Binder substitutions against a DUF5615 domain-containing protein

The target is the DUF5615 domain-containing protein from a Thermoproteota archaeon.

Target sequence: MVKTKTKKAKKRYLTLFFFDRTVPRELYYSIQRRLNIMGYGAVWQPNSAIKNVRSYEKIIEYCIRRDIRVIATFDKKFEYTTADMERKIKILKLKGGRQKTINKIIGKLFQVYHALKQVES

Starting binder sequence: HYTPQQRAAIKEAKRMLRFFKKAEVLGLEDGDSVPYAFVIELLREGLAFWGMPPEQVEEVLAEIAAEIEAEFQ

Folding the sequences together gives this model.
Amino acid sequence: MVKTKTKKAKKRYLTLFFFDRTVPRELYYSIQRRLNIMGYGAVWQPNSAIKNVRSYEKIIEYCIRRDIRVIATFDKKFEYTTADMERKIKILKLKGGRQKTINKIIGKLFQVYHALKQVES
Amino acid sequence: HYTPQQRAAIKEAKRMLRFFKKAEVLGLEDGDSVPYAFVIELLREGLAFWGMPPEQVEEVLAEIAAEIEAEFQ
């Protein structure tokens, strides 16, 4: 008996990026779409198991457990809670006020990720 | 002769390379040249992700880079 296969195969994105609840929905999805085109994935906190979590420590720990490497946020108070977290994950503080260029945000996401990868080599 | 996903990845590649080339030419970023070259590396992986063979990827990236360099003469 032949085992039934999934009707179609899905691409498995490399999910490297997390966007906390301070990132507006439309901005998140615009960035996510462009990341997906390049094979990368993202998580938005309101769509996640930690949608109601407010503790920076718990958010960072969740991300580390899932091998997420960059947290993007507009929250100026988002900070590491232990000294060793900075070696495992980077926090990218987005500037508020004007939603200027998605290109610059994507570039900064990749720059920060690349910097983390260089330390691991 | 590209798949829709490959065509989208090429369009995205051009968008990102133009953005970073413009920043380089105008001196709007710090002096770190790694961002442009690093973007090339990311785009190589994106085209491969969508099934483009490695030889074709290099040819396509070279064509895109030449196109963008010509735009900033």

Every structure and outcome described here is predicted by a model, and none comes from an experiment.

1. Is a binder with threonine in place of Ala8, glutamate in place of Arg15, isoleucine in place of Phe20 and methionine in place of Glu29 expected to bind more tightly than the starting design, the initial reference? Prediction: No; binding is far weaker. In the reference, Arg15 lies against target Arg34 and Phe20 against target Gly107, while Ala8 grazes target Ile37 and Glu29 has no lasting contact. The mutant cannot be placed reliably on the target, so no single substitution can be blamed.

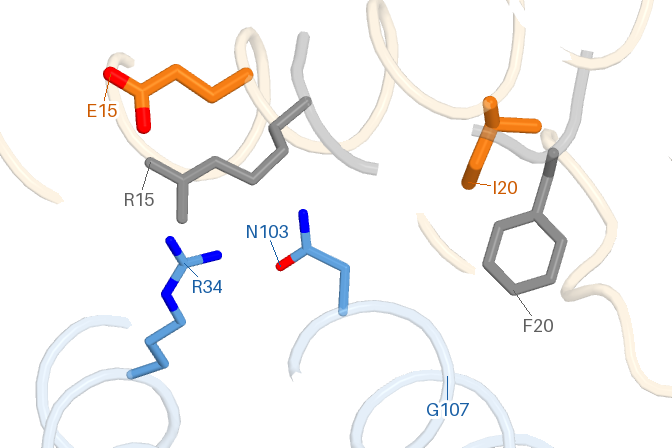
Glutamate in place of Arg15 and isoleucine in place of Phe20, with old side chains gray, new ones orange, and target Arg34, Asn103 and Gly107 blue. The close-ups each come from a single predicted structure, whose polar contacts are dashed; the text goes by what most predictions agree on, which may be fewer bonds.

2. What affinity change is expected with leucine in place of Ala8? Prediction: None to speak of. Either side chain at this position in the binder's first helix only brushes target Ile37. A backbone hydrogen bond appears between binder Leu42 and target Tyr40, but the reference stands.

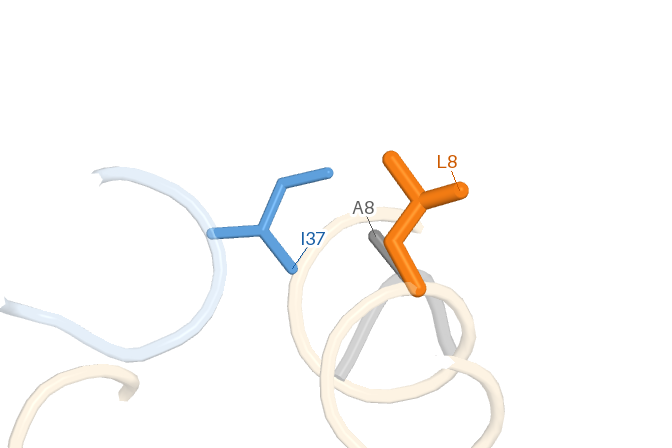
Leucine in place of Ala8, with target Ile37.

3. Is glycine in place of Arg15 a gain, a loss or neutral for predicted binding? Prediction: Neutral, so arginine stays. Glycine gives up the packing against target Arg34 but also removes a positive charge next to another, and these effects may cancel. New contacts elsewhere, including a salt bridge from binder Asp30 to target Lys104, bring no net benefit.

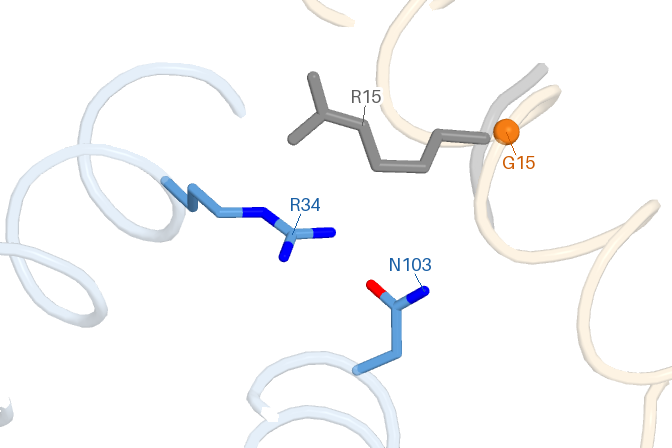
Glycine in place of Arg15, with target Arg34 and Asn103.

4. Which is predicted to bind more tightly, the reference or the mutant with phenylalanine in place of Leu43? Prediction: The mutant, by a wide margin, and it becomes the reference. Both side chains reach from the binder's second helix to target Met38, but the aromatic ring may fit that flexible, sulfur-containing side chain better. In the binder's loop, Asp30 and Asp32 also gain salt bridges to target Lys104 and Lys95, respectively.

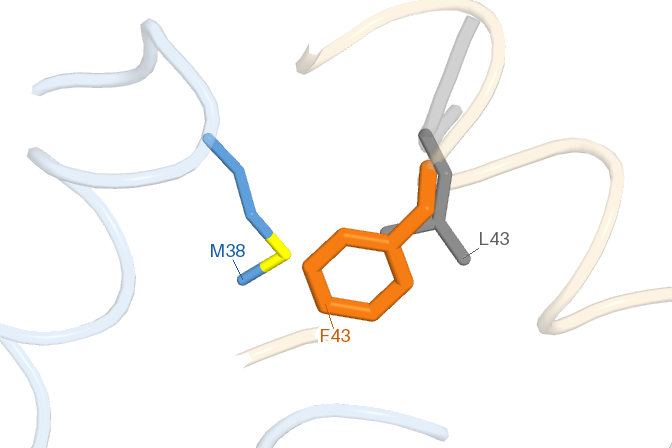
Phenylalanine in place of Leu43, with target Met38.

5. How is the bound state affected by glutamate in place of both Ala23 and Gly31, lysine in place of Phe49 and leucine in place of Trp50? Prediction: It is greatly stabilised, and all four substitutions enter the reference. Unlike their predecessors, binder Glu23 and Glu31 form salt bridges, to target Lys104 and Lys95 respectively. Binder Lys49 rests on target Gly39 and Tyr40, whereas phenylalanine meets target Lys11, Tyr13 and Gly39. Leu50 loses tryptophan's hydrogen bond to the backbone of target Ile37, but binder Gln5 now bonds there and to the backbone of target Asn36. Better charge matching may help, though the substitutions' effects cannot be separated.

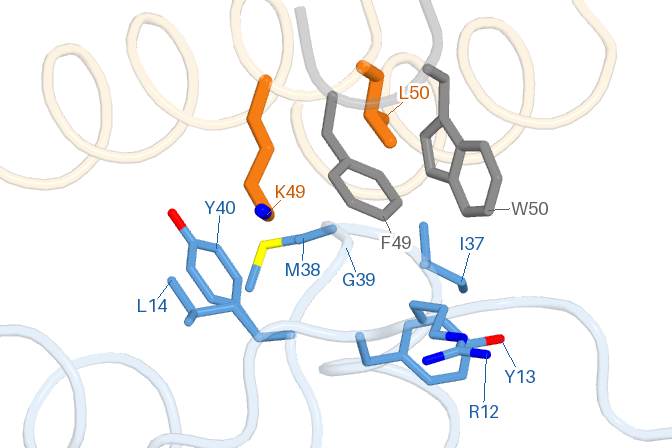
Lysine in place of Phe49 and leucine in place of Trp50, with target Arg12 to Leu14 and Ile37 to Tyr40.

6. Is modelled binding tighter with methionine in place of Glu31, glutamate in place of Asp32, isoleucine in place of Phe43 and arginine in place of Lys49? Prediction: No; it is much weaker. Met31 drops a salt bridge to target Lys95, although Glu32 keeps its own. Ile43 no longer holds target Met38, and Arg49 only skims the target, losing the packing on its Tyr40. Given mutant 4, position 43 is a plausible contributor.

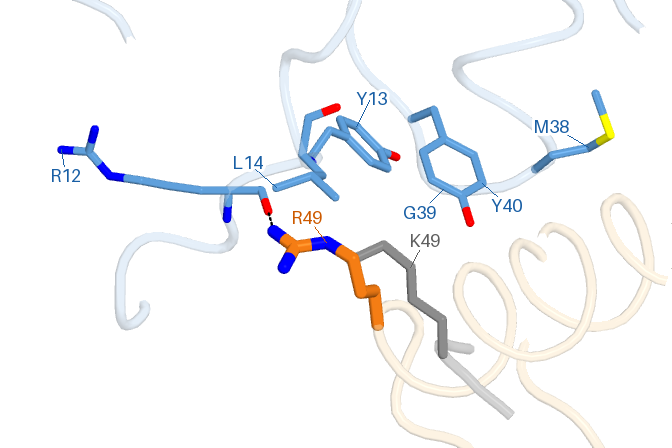
Arginine in place of Lys49, with target Arg12 to Leu14 and Met38 to Tyr40.

7. How is affinity expected to change with glutamine in place of Pro35? Prediction: A large decrease. This loop proline only grazes target Gln111, and glutamine finds no steady partner, so local contacts explain little. Proline's rigidity may help position the binder's second helix, where Lys49 now shifts from target Gly39 and Tyr40 to target Leu14.

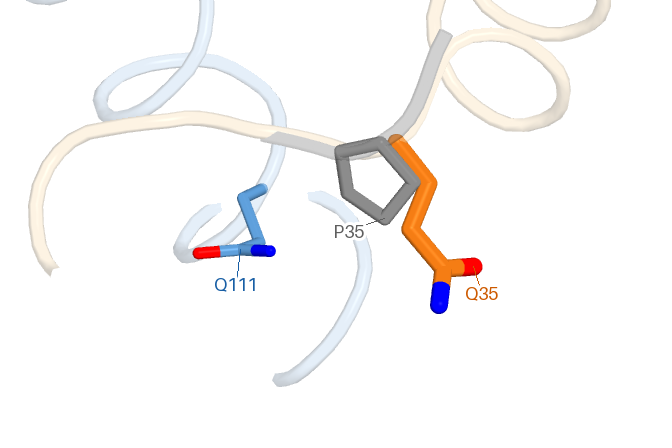
Glutamine in place of Pro35, with target Gln111.

8. Do isoleucine in place of Ala9, valine in place of Arg15, serine in place of Met16 and tryptophan in place of Phe38 add up to a gain, a loss or no change? Prediction: A large loss. In the reference, Ala9 brushes target Ile37, Arg15 meets target Arg34, Met16 lies on target Asn103 and Ile106, and Phe38 covers target Phe110, Gln111 and His114. The mutant has no dependable bound arrangement, so disrupted packing is only a possible cause.

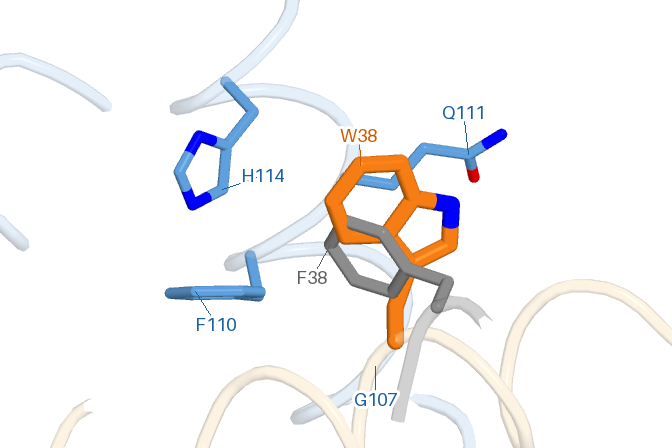
Tryptophan in place of Phe38, with target Gly107, Phe110, Gln111 and His114.

9. Which is expected to hold the target more tightly, the reference or the mutant with valine in place of Met16? Prediction: The reference, by far. Methionine extends from the first helix to target Asn103 and Ile106, whereas valine makes only glancing contact with target Arg34 and Asn103. Binder Phe38 also slips off target Phe110, and binder Gln5 loses its bonds to the target backbone. A short, branched side chain probably cannot span this gap.

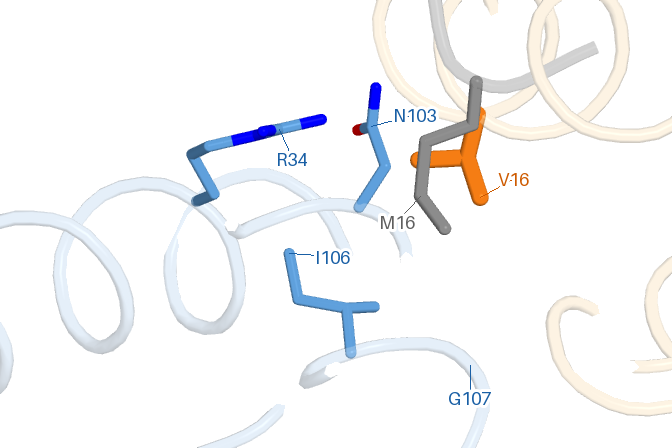
Valine in place of Met16, with target Arg34, Asn103, Ile106 and Gly107.

10. What does alanine in place of Lys49 do to the bound state? Prediction: It destabilises it strongly. Alanine touches target Leu14 instead of target Gly39 and Tyr40. Binder Gln5 again loses its bonds to the target backbone, and binder Glu45 moves its hydrogen bond from target His114 to target Tyr113. Lysine's long hydrocarbon stem may supply packing that a methyl group cannot.

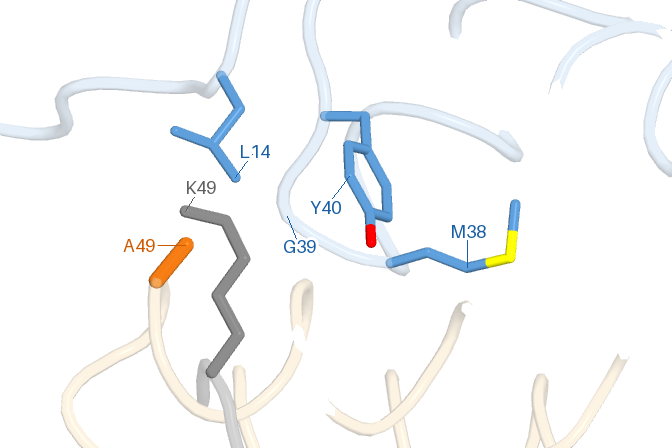
Alanine in place of Lys49, with target Leu14, Met38, Gly39 and Tyr40.

11. Is proline in place of Glu29 expected to make binding tighter? Prediction: No, binding is essentially unchanged. Neither residue has a steady target contact, and the binder's loop appears to tolerate a stiffer backbone here. The reference keeps glutamate.

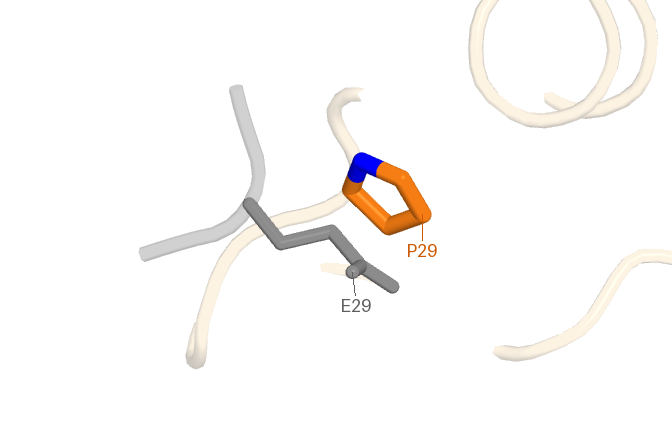
Proline in place of Glu29, with no target residue near enough to draw.

12. What is the expected affinity change with isoleucine in place of Gly46? Prediction: An increase, making this mutant the reference. Glycine hardly reaches target Met38, while isoleucine packs against it alongside binder Phe43. Binder Lys49 also gains a hydrogen bond to the backbone of target Gly39. Isoleucine probably buries more nonpolar surface, and replacing glycine may steady the second helix.

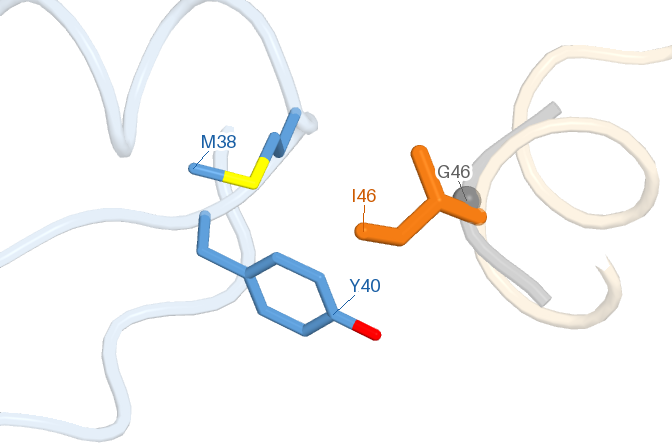
Isoleucine in place of Gly46, with target Met38 and Tyr40.

13. Does leucine in place of Glu45 count as a gain, a loss or neutral? Prediction: Neutral, and it is not carried forward. Glutamate, on the second helix, hydrogen-bonds to target His114 and forms a salt bridge with target Lys117; leucine merely brushes the histidine. These polar contacts may repay little more than the cost of displacing water.

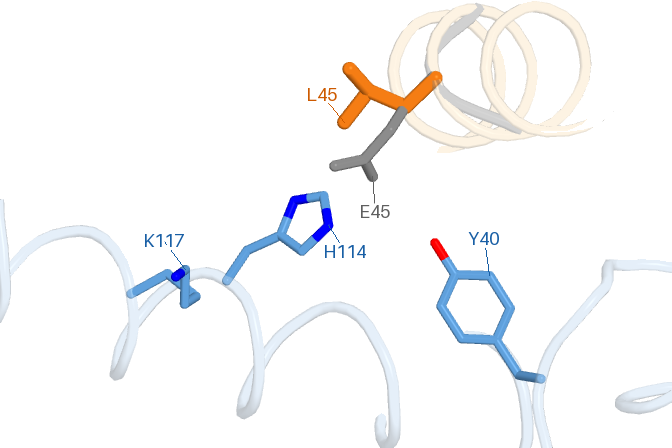
Leucine in place of Glu45, with target Tyr40, His114 and Lys117.

14. Which is predicted to bind more tightly, the reference or the mutant with tyrosine in place of Phe38, glutamine in place of Glu45, glutamate in place of Lys49 and lysine in place of Leu50? Prediction: Neither; they look equivalent, and the reference stays. Tyr38 retains the packing on target Phe110 and Gln111, adding hydrogen bonds to their backbones and to target His114. Gln45 and Glu49 hydrogen-bond to target Tyr40, and Lys50 to the backbone of target Ile37. Losing the salt bridge to target Lys117 and the hydrogen bonds of binder Gln5 may offset these additions. In this combination, position 49 needs no positive charge.

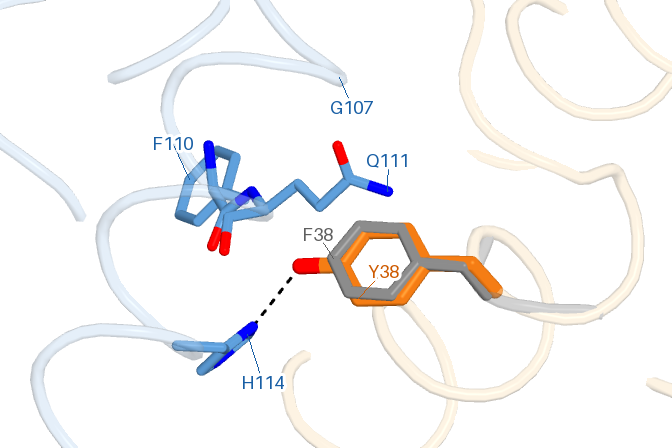
Tyrosine in place of Phe38, with target Gly107, Phe110, Gln111 and His114.

15. How does the bound state respond to tyrosine in place of both Arg15 and Phe20, tryptophan in place of Val34 and histidine in place of Phe38? Prediction: It is severely destabilised. Tyr15 still meets target Arg34, while Tyr20 trades packing on target Asn103 and Lys104 for a hydrogen bond to the former's backbone. Trp34 contacts target Phe110 instead of target Lys108, and binder Glu31 and Asp32 lose bonds to target Lys108 and Lys95, respectively. His38 lets go of target Phe110, Gln111 and His114. Lost aromatic packing and a crowded loop could both contribute.

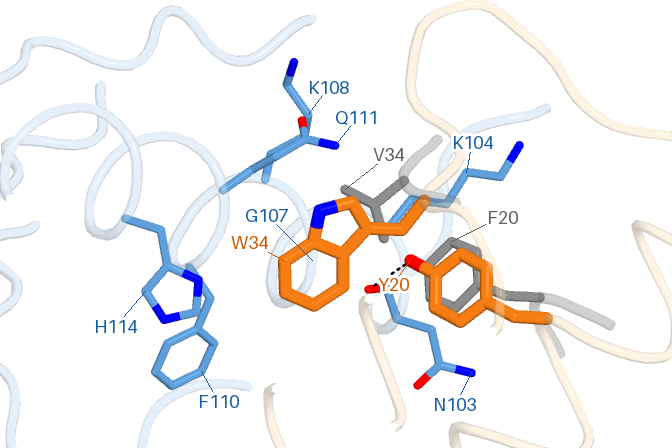
Tryptophan in place of Val34 and tyrosine in place of Phe20, with target residues including Asn103, Lys104, Gly107, Lys108, Phe110 and Gln111.

16. Is the mutant with glutamine in place of Arg15 expected to bind more tightly than the reference? Prediction: No, it binds about equally, and arginine stays. Glutamine hydrogen-bonds to target Asn103 instead of lying against target Arg34. Lost packing may balance the new bond and the relief of charge repulsion.

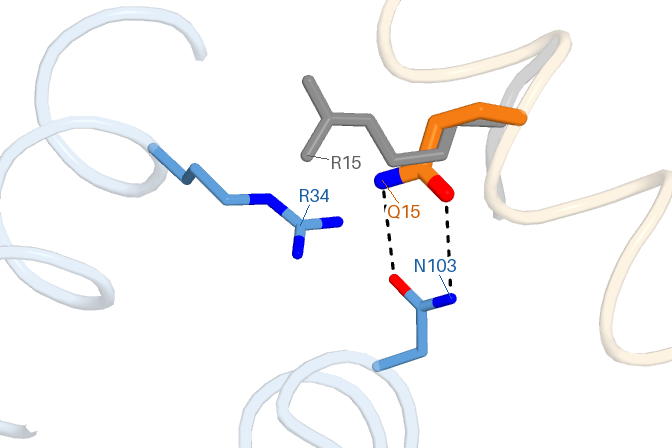
Glutamine in place of Arg15, with target Arg34 and Asn103.

17. What affinity change is expected from glycine in place of Arg15 in the current reference? Prediction: Hardly any, so the reference is retained. Glycine leaves target Arg34 and only grazes target Asn103. As in mutant 3, this side chain appears dispensable.

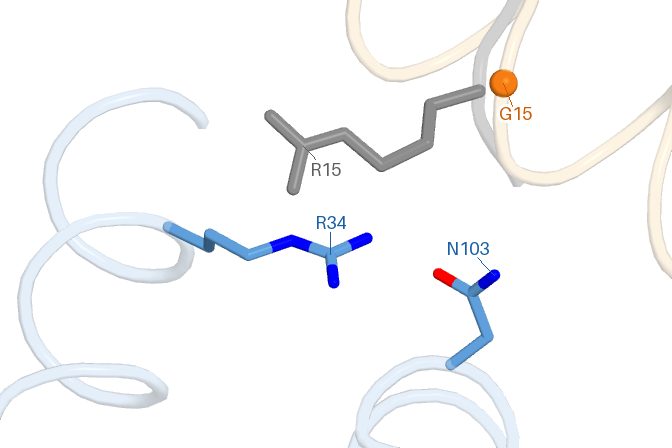
Glycine in place of Arg15, with target Arg34 and Asn103.

18. Is glutamine in place of Ser33 a gain, a loss or neutral? Prediction: Neutral, and serine stays. This loop serine lightly touches target Lys104 and Lys108, whereas glutamine makes a backbone hydrogen bond with target Gln111. Binder Glu31 meanwhile loses its backbone bond to target Lys108, suggesting that the loop exchanges contacts of similar worth.

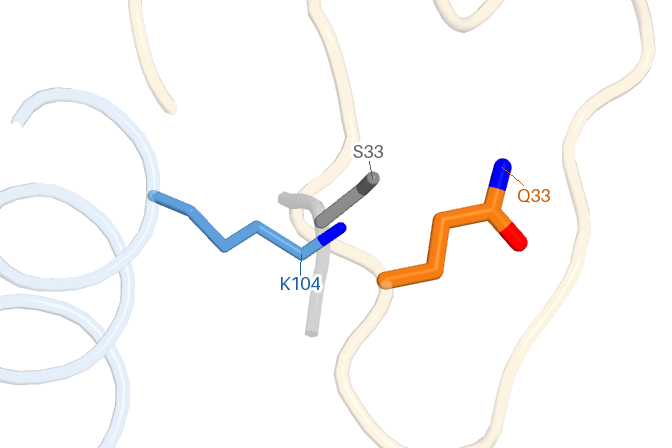
Glutamine in place of Ser33, with target Lys104.

19. Which is expected to be the tighter binder, the reference or the mutant with leucine in place of Glu31? Prediction: Neither, so the reference stands. Leucine gives up the salt bridge to target Lys95 and the backbone hydrogen bond to target Lys108. Binder Asp32 still pairs with target Lys95, which may make the glutamate redundant.

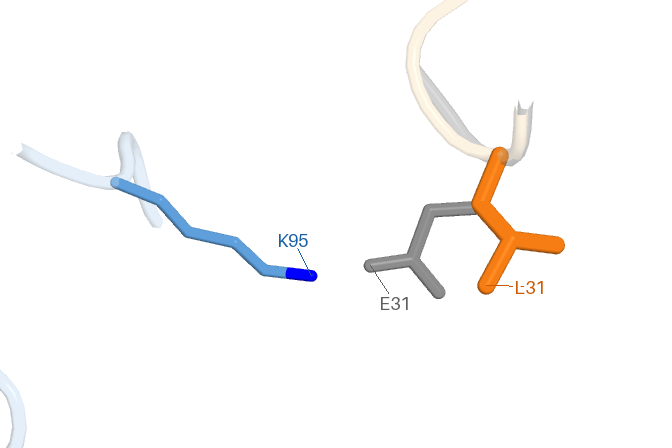
Leucine in place of Glu31, with target Lys95.

The best design overall is mutant 12, which has a confidently modelled interface and is predicted to bind far better than the start. It carries glutamate in place of Ala23 and Gly31, phenylalanine in place of Leu43, isoleucine in place of Gly46, lysine in place of Phe49 and leucine in place of Trp50.

Final binder sequence: HYTPQQRAAIKEAKRMLRFFKKEEVLGLEDEDSVPYAFVIELFREILAKLGMPPEQVEEVLAEIAAEIEAEFQ

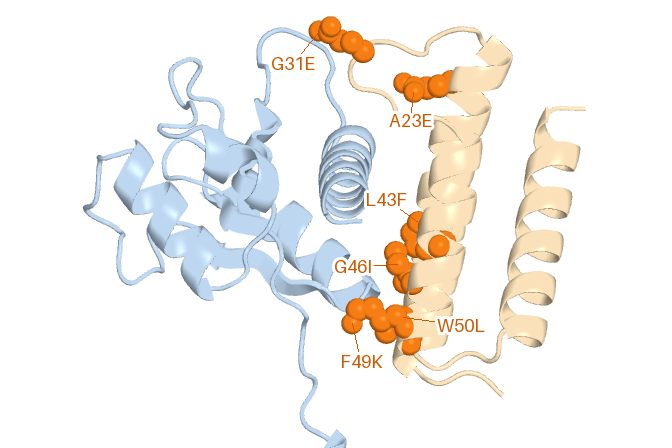
The final complex, with the target pale blue, the binder pale orange and side chains that differ from the start shown as orange spheres.

What does this target want from a binder? The predictions most clearly favor hydrophobic packing around target Met38, from phenylalanine at binder position 43 and isoleucine at 46. They also favor methionine at 16 reaching target Ile106, proline at 35, and a side chain at 49 long enough to engage target Tyr40. Combined substitutions give less direct support for phenylalanine or tyrosine at binder position 38 against target Phe110, and for keeping binder Phe20 and Val34. Acidic residues at binder positions 23 and 30 to 32 complement target Lys95, Lys100 and Lys104, though not every salt bridge is needed.

The predictions disfavor valine at binder position 16, alanine at 49 and glutamine at 35. The single substitutions at binder positions 8, 15, 29, 31, 33 and 45 make little predicted difference, so a hydrogen bond or salt bridge gained or lost is, by itself, a poor guide here.